Nanobody edits against flagellar assembly factor FliW

Target, FliW from a Chloroflexota bacterium: MDNTPLSDTAAPSDSTIVFPTGLVGCESWKRFLLLVDDEEELPVAVLRCLDDPDVELMVTDPNLALPEYRVDLSEADRALMQLAEDEQPQLFCTLSIDQDGSVTANLLGPLAINARARRGKQLVLADSQYSTRHLVARVSATDTCSDEGGSCSS

Starting nanobody: DVQLVESGGGLVQPGGSLRLSCAASGDFKFILANGWYRQAPGKQRELVATIFAGGFTKYADSVKGRFTISRDNAKNTVYLQMNSLRPEDTAVYYCNAIVFDYSGGWVGYWGQGTLVTVSS

A model of the two together, with the target as the first chain:
């Protein structure tokens, strides 16, 4: 069946998520769109910054990167995000692709988003053991280069 | 296993164009991202362009406006259209794919590379 197009929601202001304190180190990046491809059921999404058109961040559920990932929110964080009592935010971690093709996740600085109120905050879990560069995808074993500068090929 | 096969490299004059292709085959659940990287002799491999699942793209500053990355999902093939080529674009070009495999893991794969030479 069918082809029914669906919600006609394209208005940027209706989908905009505000990070009132911006991102860590980039506090001017405050307004984002969370772009999800529901048709493909992909485990990744993109946060596109409306304040800087060159800024897009690939994000994923931190539990796909590290099972049992947990975050405790302070009362101040909950208030900033306008979370209701017992309401839980959606958590995201940013992904980076390194020059060797490895994919890492920033689990120390996750993004918490209240999707209902469209407000988010990047947290800094300074007392945790989480890494800013948690390895998520490794290079295949058949693609390993030798340390002596051997050529890398499949 | 997943295999990536690049094609389309060759010799071209400055100002010319080439189109690189990278076909993915093998056993995987999703391709989450594809990238093109290049490595000139004696230099580090550098990112040229990335296309994410969902169609979002990023480009290195040195190629913006000249190169276009695209993907044909039906063929699991990613392309790099290279226009207005310059001698400094001479390099071996490698495609990359980050896949989500059926075991629930994220795995990166590289192709063998294809040589692009821009020379008068």
């Amino acid at each position: 069946m069918d082809n029914t197009p669906l919600s006609d929601t394209a208005a940027p202001s209706d989908s905009t998520i505000v990070f009132p304190t911006g991102l860590v180190g980039c506090e001017s990046w405050k307004r984002f769109l969370l772009l999800v491809d529901d048709e493909e059921e992909l485990p990744v999404a993109v946060l596109r910054c409306l304040d800087d058109p060159d800024v897009e961040l690939m994000v994923t559920d931190p539990n796909l990167a590290l099972p049992e990932y947990r975050v405790d929110l302070s009362e101040a964080d909950r208030a900033l995000m306008q979370l209701a009592e017992d309401e839980q935010p959606q958590l995201f971690c940013t992904l980076s692709i390194d020059q060797d093709g490895s994919v890492t996740a920033n689990l120390l600085g996750p993004l918490a988003i209240n999707a209902r109120a469209r407000r988010g905050k990047q947290l800094v879990l300074a007392d945790s053991q989480y890494s800013t560069r948690h390895l998520v995808a490794r290079v295949s074993a058949t693609d390993t280069c030798s340390d002596e500068g051997g050529s890398c090929s499949s | 296993d997943v295999q990536l096969v690049e094609s389309g490299g060759g010799l071209v004059q400055p100002g010319g164009s080439l189109r690189l292709s990278c076909a993915a085959s093998g056993d995987f659940k999703f391709i989450l991202a594809n990238g093109w990287y290049r490595q000139a002799p004696g230099k580090q491999r550098e990112l040229v362009a990335t296309i994410f699942a969902g169609g979002f793209t990023k480009y290195a500053d040195s190629v913006k406006g000249r190169f276009t990355i695209s993907r044909d999902n039906a063929k699991n093939t990613v392309y790099l259209q290279m226009n207005s080529l310059r001698p400094e674009d001479t390099a071996v070009y490698y495609c990359n794919a980050i896949v989500f495999d059926y075991s629930g893991g994220w795995v990166g794969y590289w192709g063998q590379g294809t040589l692009v030479t821009v020379s008068s």

The site on FliW combined a loop carrying L42, P43 and V44, hydrophobic strand residues such as V46, M58, I97 and V103, and the strand from V136 to S140. Acidic D37, E40, E41 and E56 lay alongside. Numbering is sequential along each chain, not by an antibody scheme. Nothing here was measured: every structure and every effect on binding is a prediction.

The first design, F30N/W106F, raised predicted affinity and became the parent sequence. In CDR1, N30 kept contact with target L42 and added E41, plausibly suiting a polar side chain to this acidic edge. In CDR3, the smaller F106 retained target V136 and A137 but gave up V44 and L95, while binder L32 gained V44 and M58.

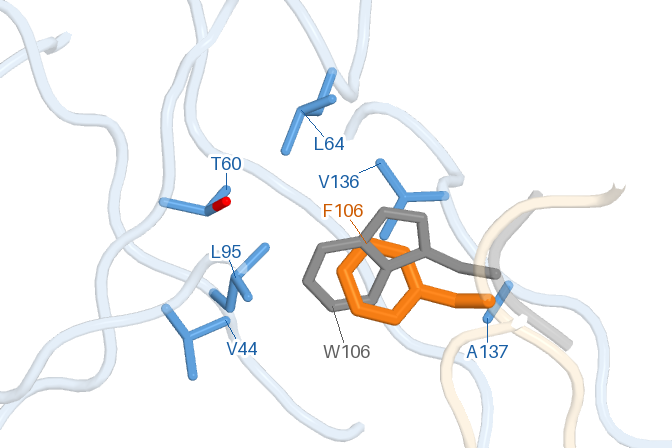
W106F near target V44, L95, V136 and A137, with the old side chain gray, the new one orange and target residues blue. Only one of the repeated predictions is pictured each time, with dashes for its possible hydrogen bonds; the text follows the consensus of the predictions, so the two can differ.

With N30E/V107A, predicted affinity fell. E30 put a negative charge near target E40, and the binder shifted, separating its L32 from target M58. Repulsion may have contributed, though the trimming of position 107, which only grazed the target, was not tested separately.

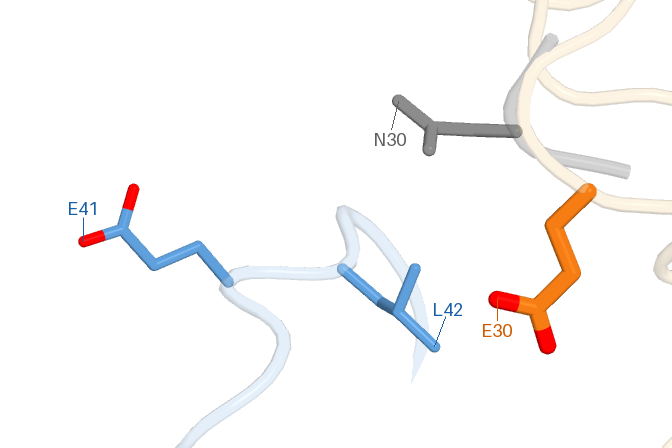
N30E beside target E41 and L42.

F52L/I98S/Y109F had a large negative predicted effect, and the complex could not be modelled reliably. Binder F52 had rested on target M58 and I97, and binder I98 on I97 and V103. A small polar serine was probably a poor match for this hydrophobic patch.

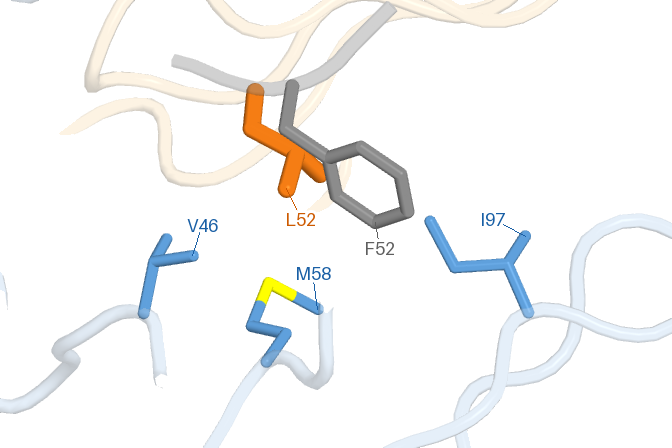
F52L with target V46, M58 and I97.

Predicted affinity dropped sharply with T50F/I98Y/F106M, which also gave no dependable binding arrangement. Aromatic rings at 50 and 98 may have crowded target I97, while methionine replaced the ring that had covered target V136 and A137.

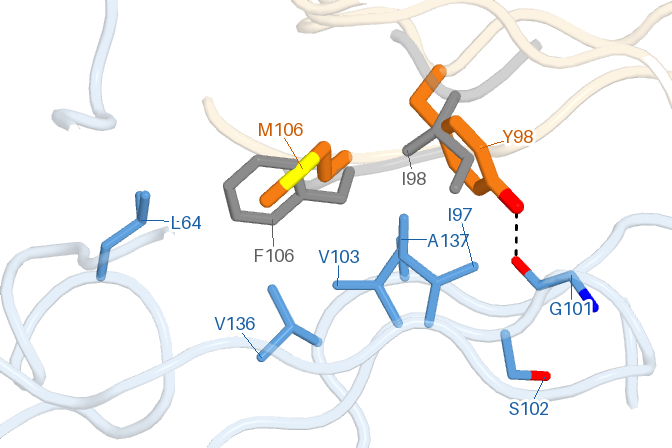
F106M and I98Y among target I97, V103, V136 and A137.

For G54Y/F100W the predicted effect was positive, and both edits entered the parent sequence. G54 in CDR2 had made no lasting contact, whereas Y54 lay against target V36, D37, V44, A45 and V46 and hydrogen-bonded to the V44 backbone. W100 kept target P43 and reached L64. Both larger rings appeared to cover unused surface.

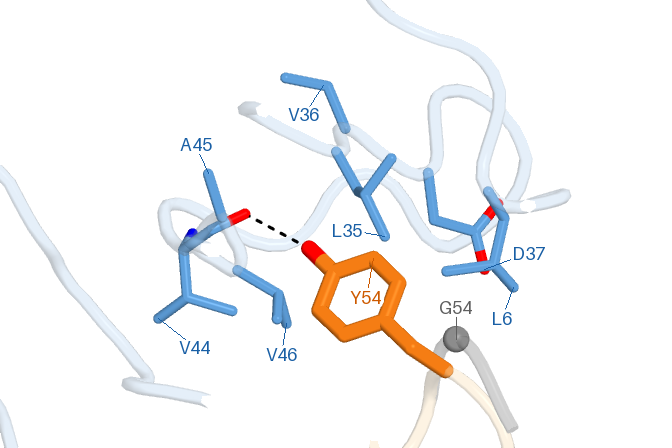
G54Y with target V36, D37, V44, A45 and V46.

F106N/G108R lowered predicted affinity greatly and left the binder's placement uncertain. In the parent sequence, F106 had touched target P43, V44, V136 and A137, and both edited positions had formed backbone hydrogen bonds with the R138 strand. Losing the ring or inserting a long arginine could have disturbed that pairing.

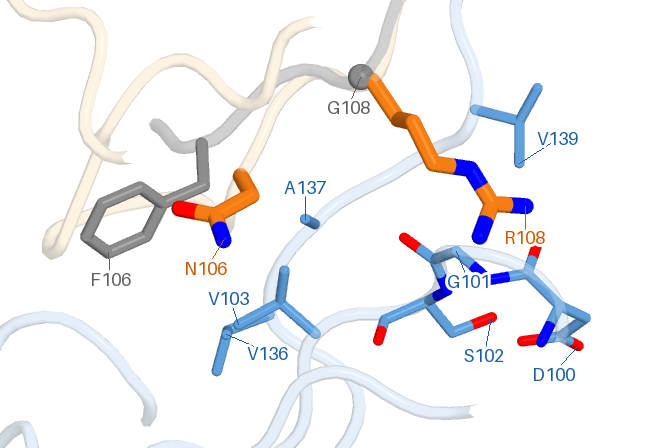
F106N and G108R, laid onto the earlier design's pose, near target V103, V136, A137 and V139.

T50D/Y54W/F106T left predicted affinity about level and was not kept. The binder shifted, with W54 lying on target V46 and M58 and hydrogen-bonding to E56. T106 touched target V103 and paired with the V136 backbone, while D50 only brushed I97. A ring at 106 was therefore dispensable in this combination.

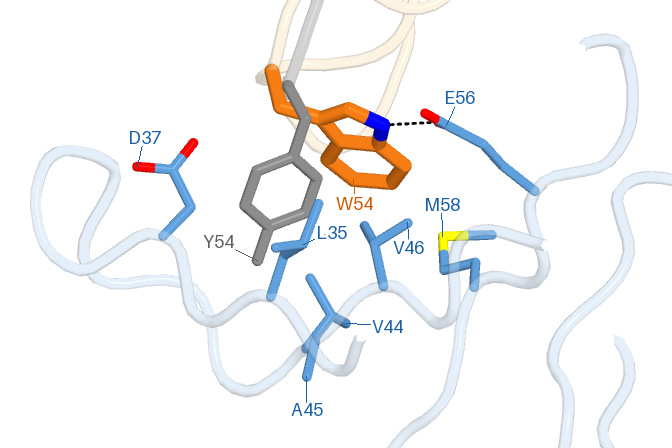
Y54W with target V44, V46, E56 and M58.

The predicted effect of N30D/I31V/Y102E was neutral, so the parent sequence stood. D30 still touched target L42, and its closeness to the like-charged E40 brought no evident net cost. V31 only skimmed L42, and position 102 had no stable contact before or after.

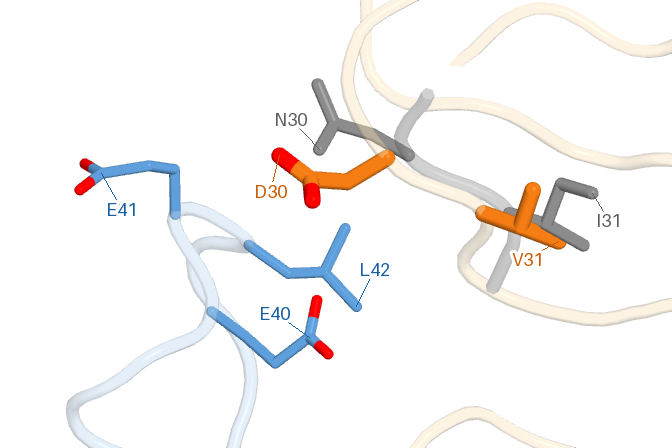
N30D and I31V beside target E40, E41 and L42.

T50W/F56Y/G108H brought a steep fall in predicted affinity. W50 gained contact with target I97, but Y56 lost V46, and the binder moved. H108 bonded to the target G101 backbone in place of glycine's backbone bonds to R138 and S140. The lost strand pairing was a plausible cause.

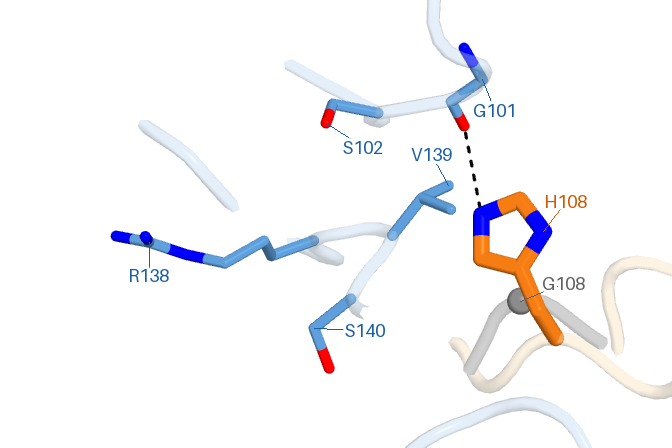
G108H near target G101, R138, V139 and S140.

Predicted affinity rose with K29W/F56I/Y109R, which became the parent sequence. W29 lay against target E41, where lysine had merely grazed E40. The branched I56 kept target V46 and E56 and added M58, and R109 reached T142. In the shifted complex, binder N30 hydrogen-bonded to target E40 and binder L32 met V103, although Y54 lost its bond to V44. The gain could not be assigned to one edit.

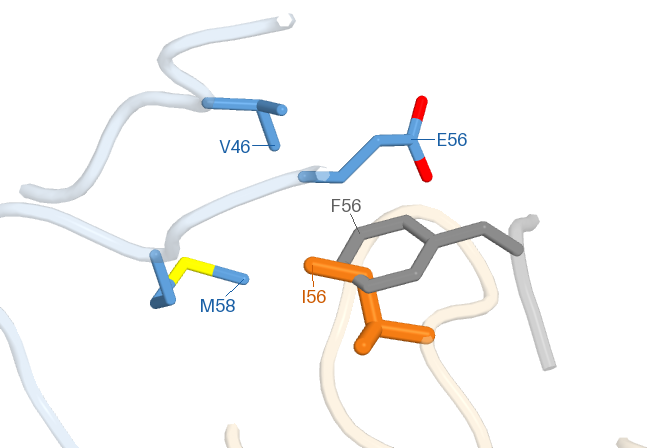
F56I with target V46, E56 and M58.

A33V/F52M/I98V had a positive predicted effect and was carried forward too. V33 stayed on target I97, M52 kept M58 and I97 but released L95 and S96, and V98 retained only V103. These narrower contacts did not explain the gain, though all three side chains remained hydrophobic, like the surface they faced.

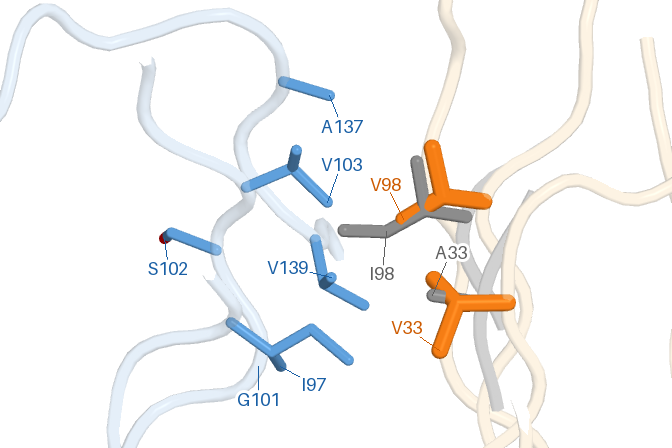
I98V and A33V with target I97, V103, A137 and V139.

Y54F/W100F/R109Y cut predicted affinity heavily. Without the hydroxyl, F54 lacked the hydrogen bond Y54 had by then made to the target D37 backbone. F100 lost target L42, and Y109 settled on S140. The binder also shifted, losing the contact of W29 with target E41 and the bond of N30 to the E40 backbone.

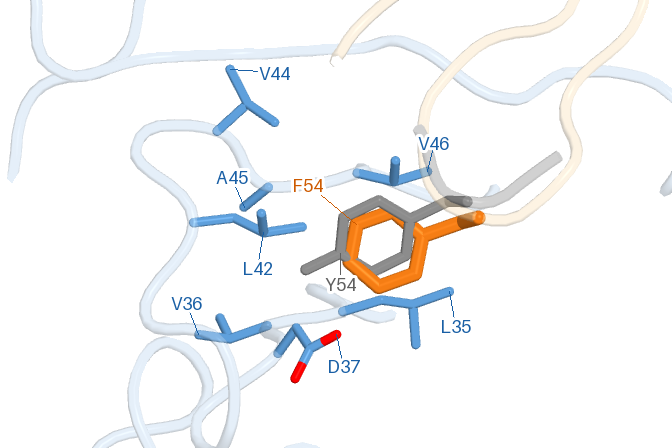
Y54F with target L35, V36, D37, A45 and V46.

The predicted effect of N30I/L32V/R109K was strongly negative. I30 touched target L42 and P43, but its side chain could not replace asparagine's hydrogen bonding to E40. The shorter V32 exchanged target V103 for M58, and K109 stayed peripheral. Weaker anchoring of CDR1 was the likely explanation.

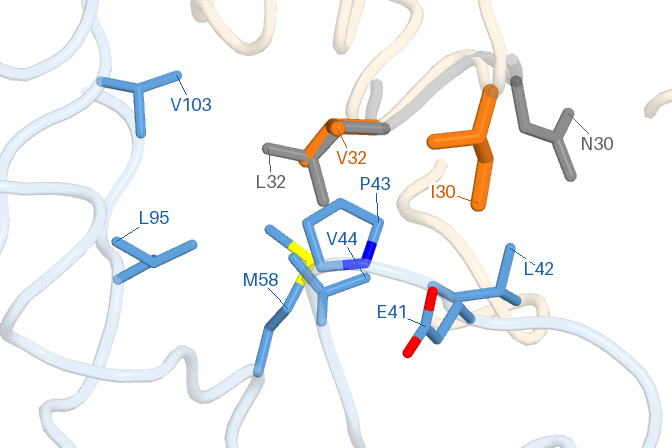
N30I and L32V near target L42, P43, V44, M58 and V103.

Under Y54F/G108Q, predicted affinity declined. F54 again lacked the bond to target D37. Q108 kept the backbone bond to target S140 and added bonds to R138 and G101, but binder N96 and W110 lost V139. Glutamine thus preserved strand pairing while perhaps displacing its neighbours.

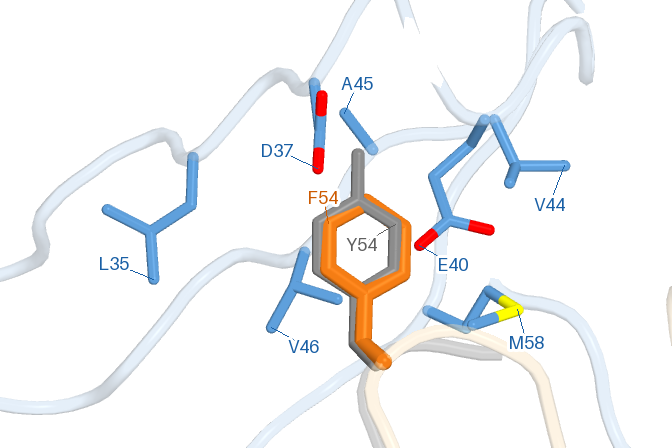
Y54F with target D37, E40, V46 and M58.

I31Q/V33L produced a large fall in predicted affinity. Q31 lost the faint contact with target L42, and the longer L33 lay on M58 instead of I97. The binder shifted, with W29 leaving target E41 and L32 leaving V103, suggesting that leucine fitted poorly at 33.

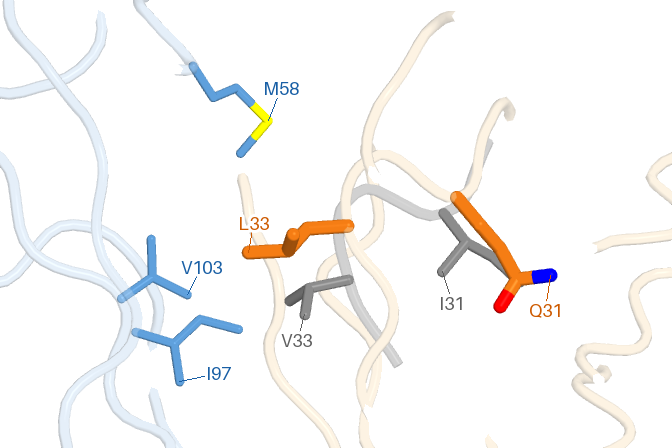
V33L and I31Q with target M58, I97 and V103.

With I31V/L32A, predicted affinity was far lower. A32 touched target L42 instead of V44 and V103, and neighbouring W29 and N30 lost contacts with the acidic edge. Since I31V had appeared in a neutral design and V31 still skimmed L42, shortening L32 was the likelier cause.

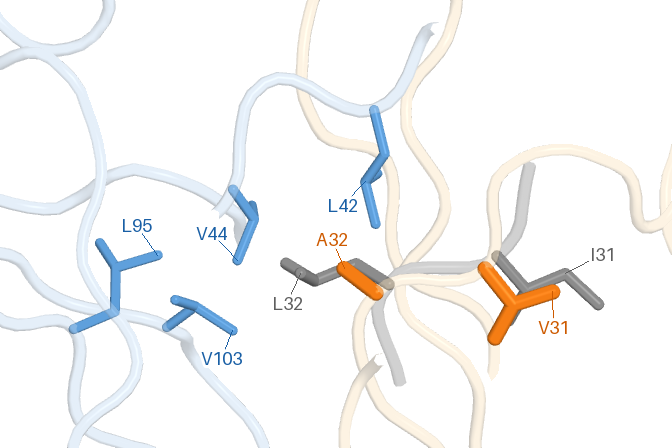
L32A and I31V near target L42, V44, L95 and V103.

The best design overall was the parent sequence reached with A33V/F52M/I98V. It carried K29W/F30N/A33V/F52M/G54Y/F56I/I98V/F100W/W106F/Y109R, had a confidently modelled interface, and far exceeded the start in predicted affinity.

Final nanobody: DVQLVESGGGLVQPGGSLRLSCAASGDFWNILVNGWYRQAPGKQRELVATIMAYGITKYADSVKGRFTISRDNAKNTVYLQMNSLRPEDTAVYYCNAVVWDYSGGFVGRWGQGTLVTVSS

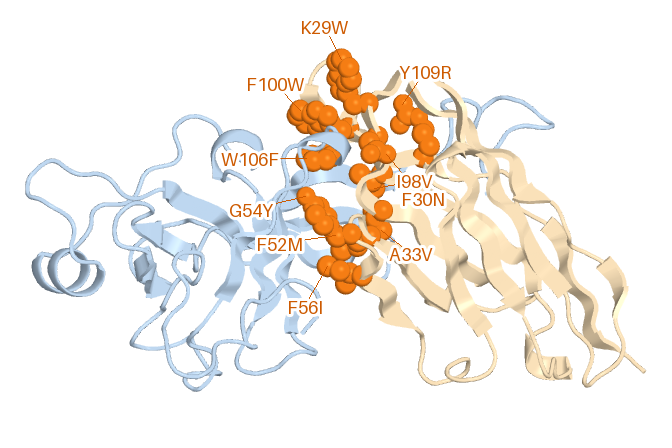
The whole final complex, with the target pale blue, the binder pale orange and side chains that differ from the start as orange spheres.

The predictions favored medium-sized hydrophobic side chains at the centre: binder L32 against target V44 and V103, V33 and M52 against I97, V98 against V103, and I56 against V46. Around the acidic edge they favored hydrogen-bond donors, with N30 bonding to target E40 and Y54 to the D37 backbone. Binder rings W29, W100 and F106 covered target E41 to P43 and V136, although threonine at 106 was tolerated in one combination. Binder G108 and framework W110 paired with the target backbone at V139 and S140.

The predictions disfavored designs that shortened L32, removed the Y54 hydroxyl or replaced G108, along with those carrying glutamate or isoleucine at 30, leucine at 33, a bulky ring at 50, or serine or tyrosine at 98. Because edits always came in groups, these preferences remained inferences from combinations.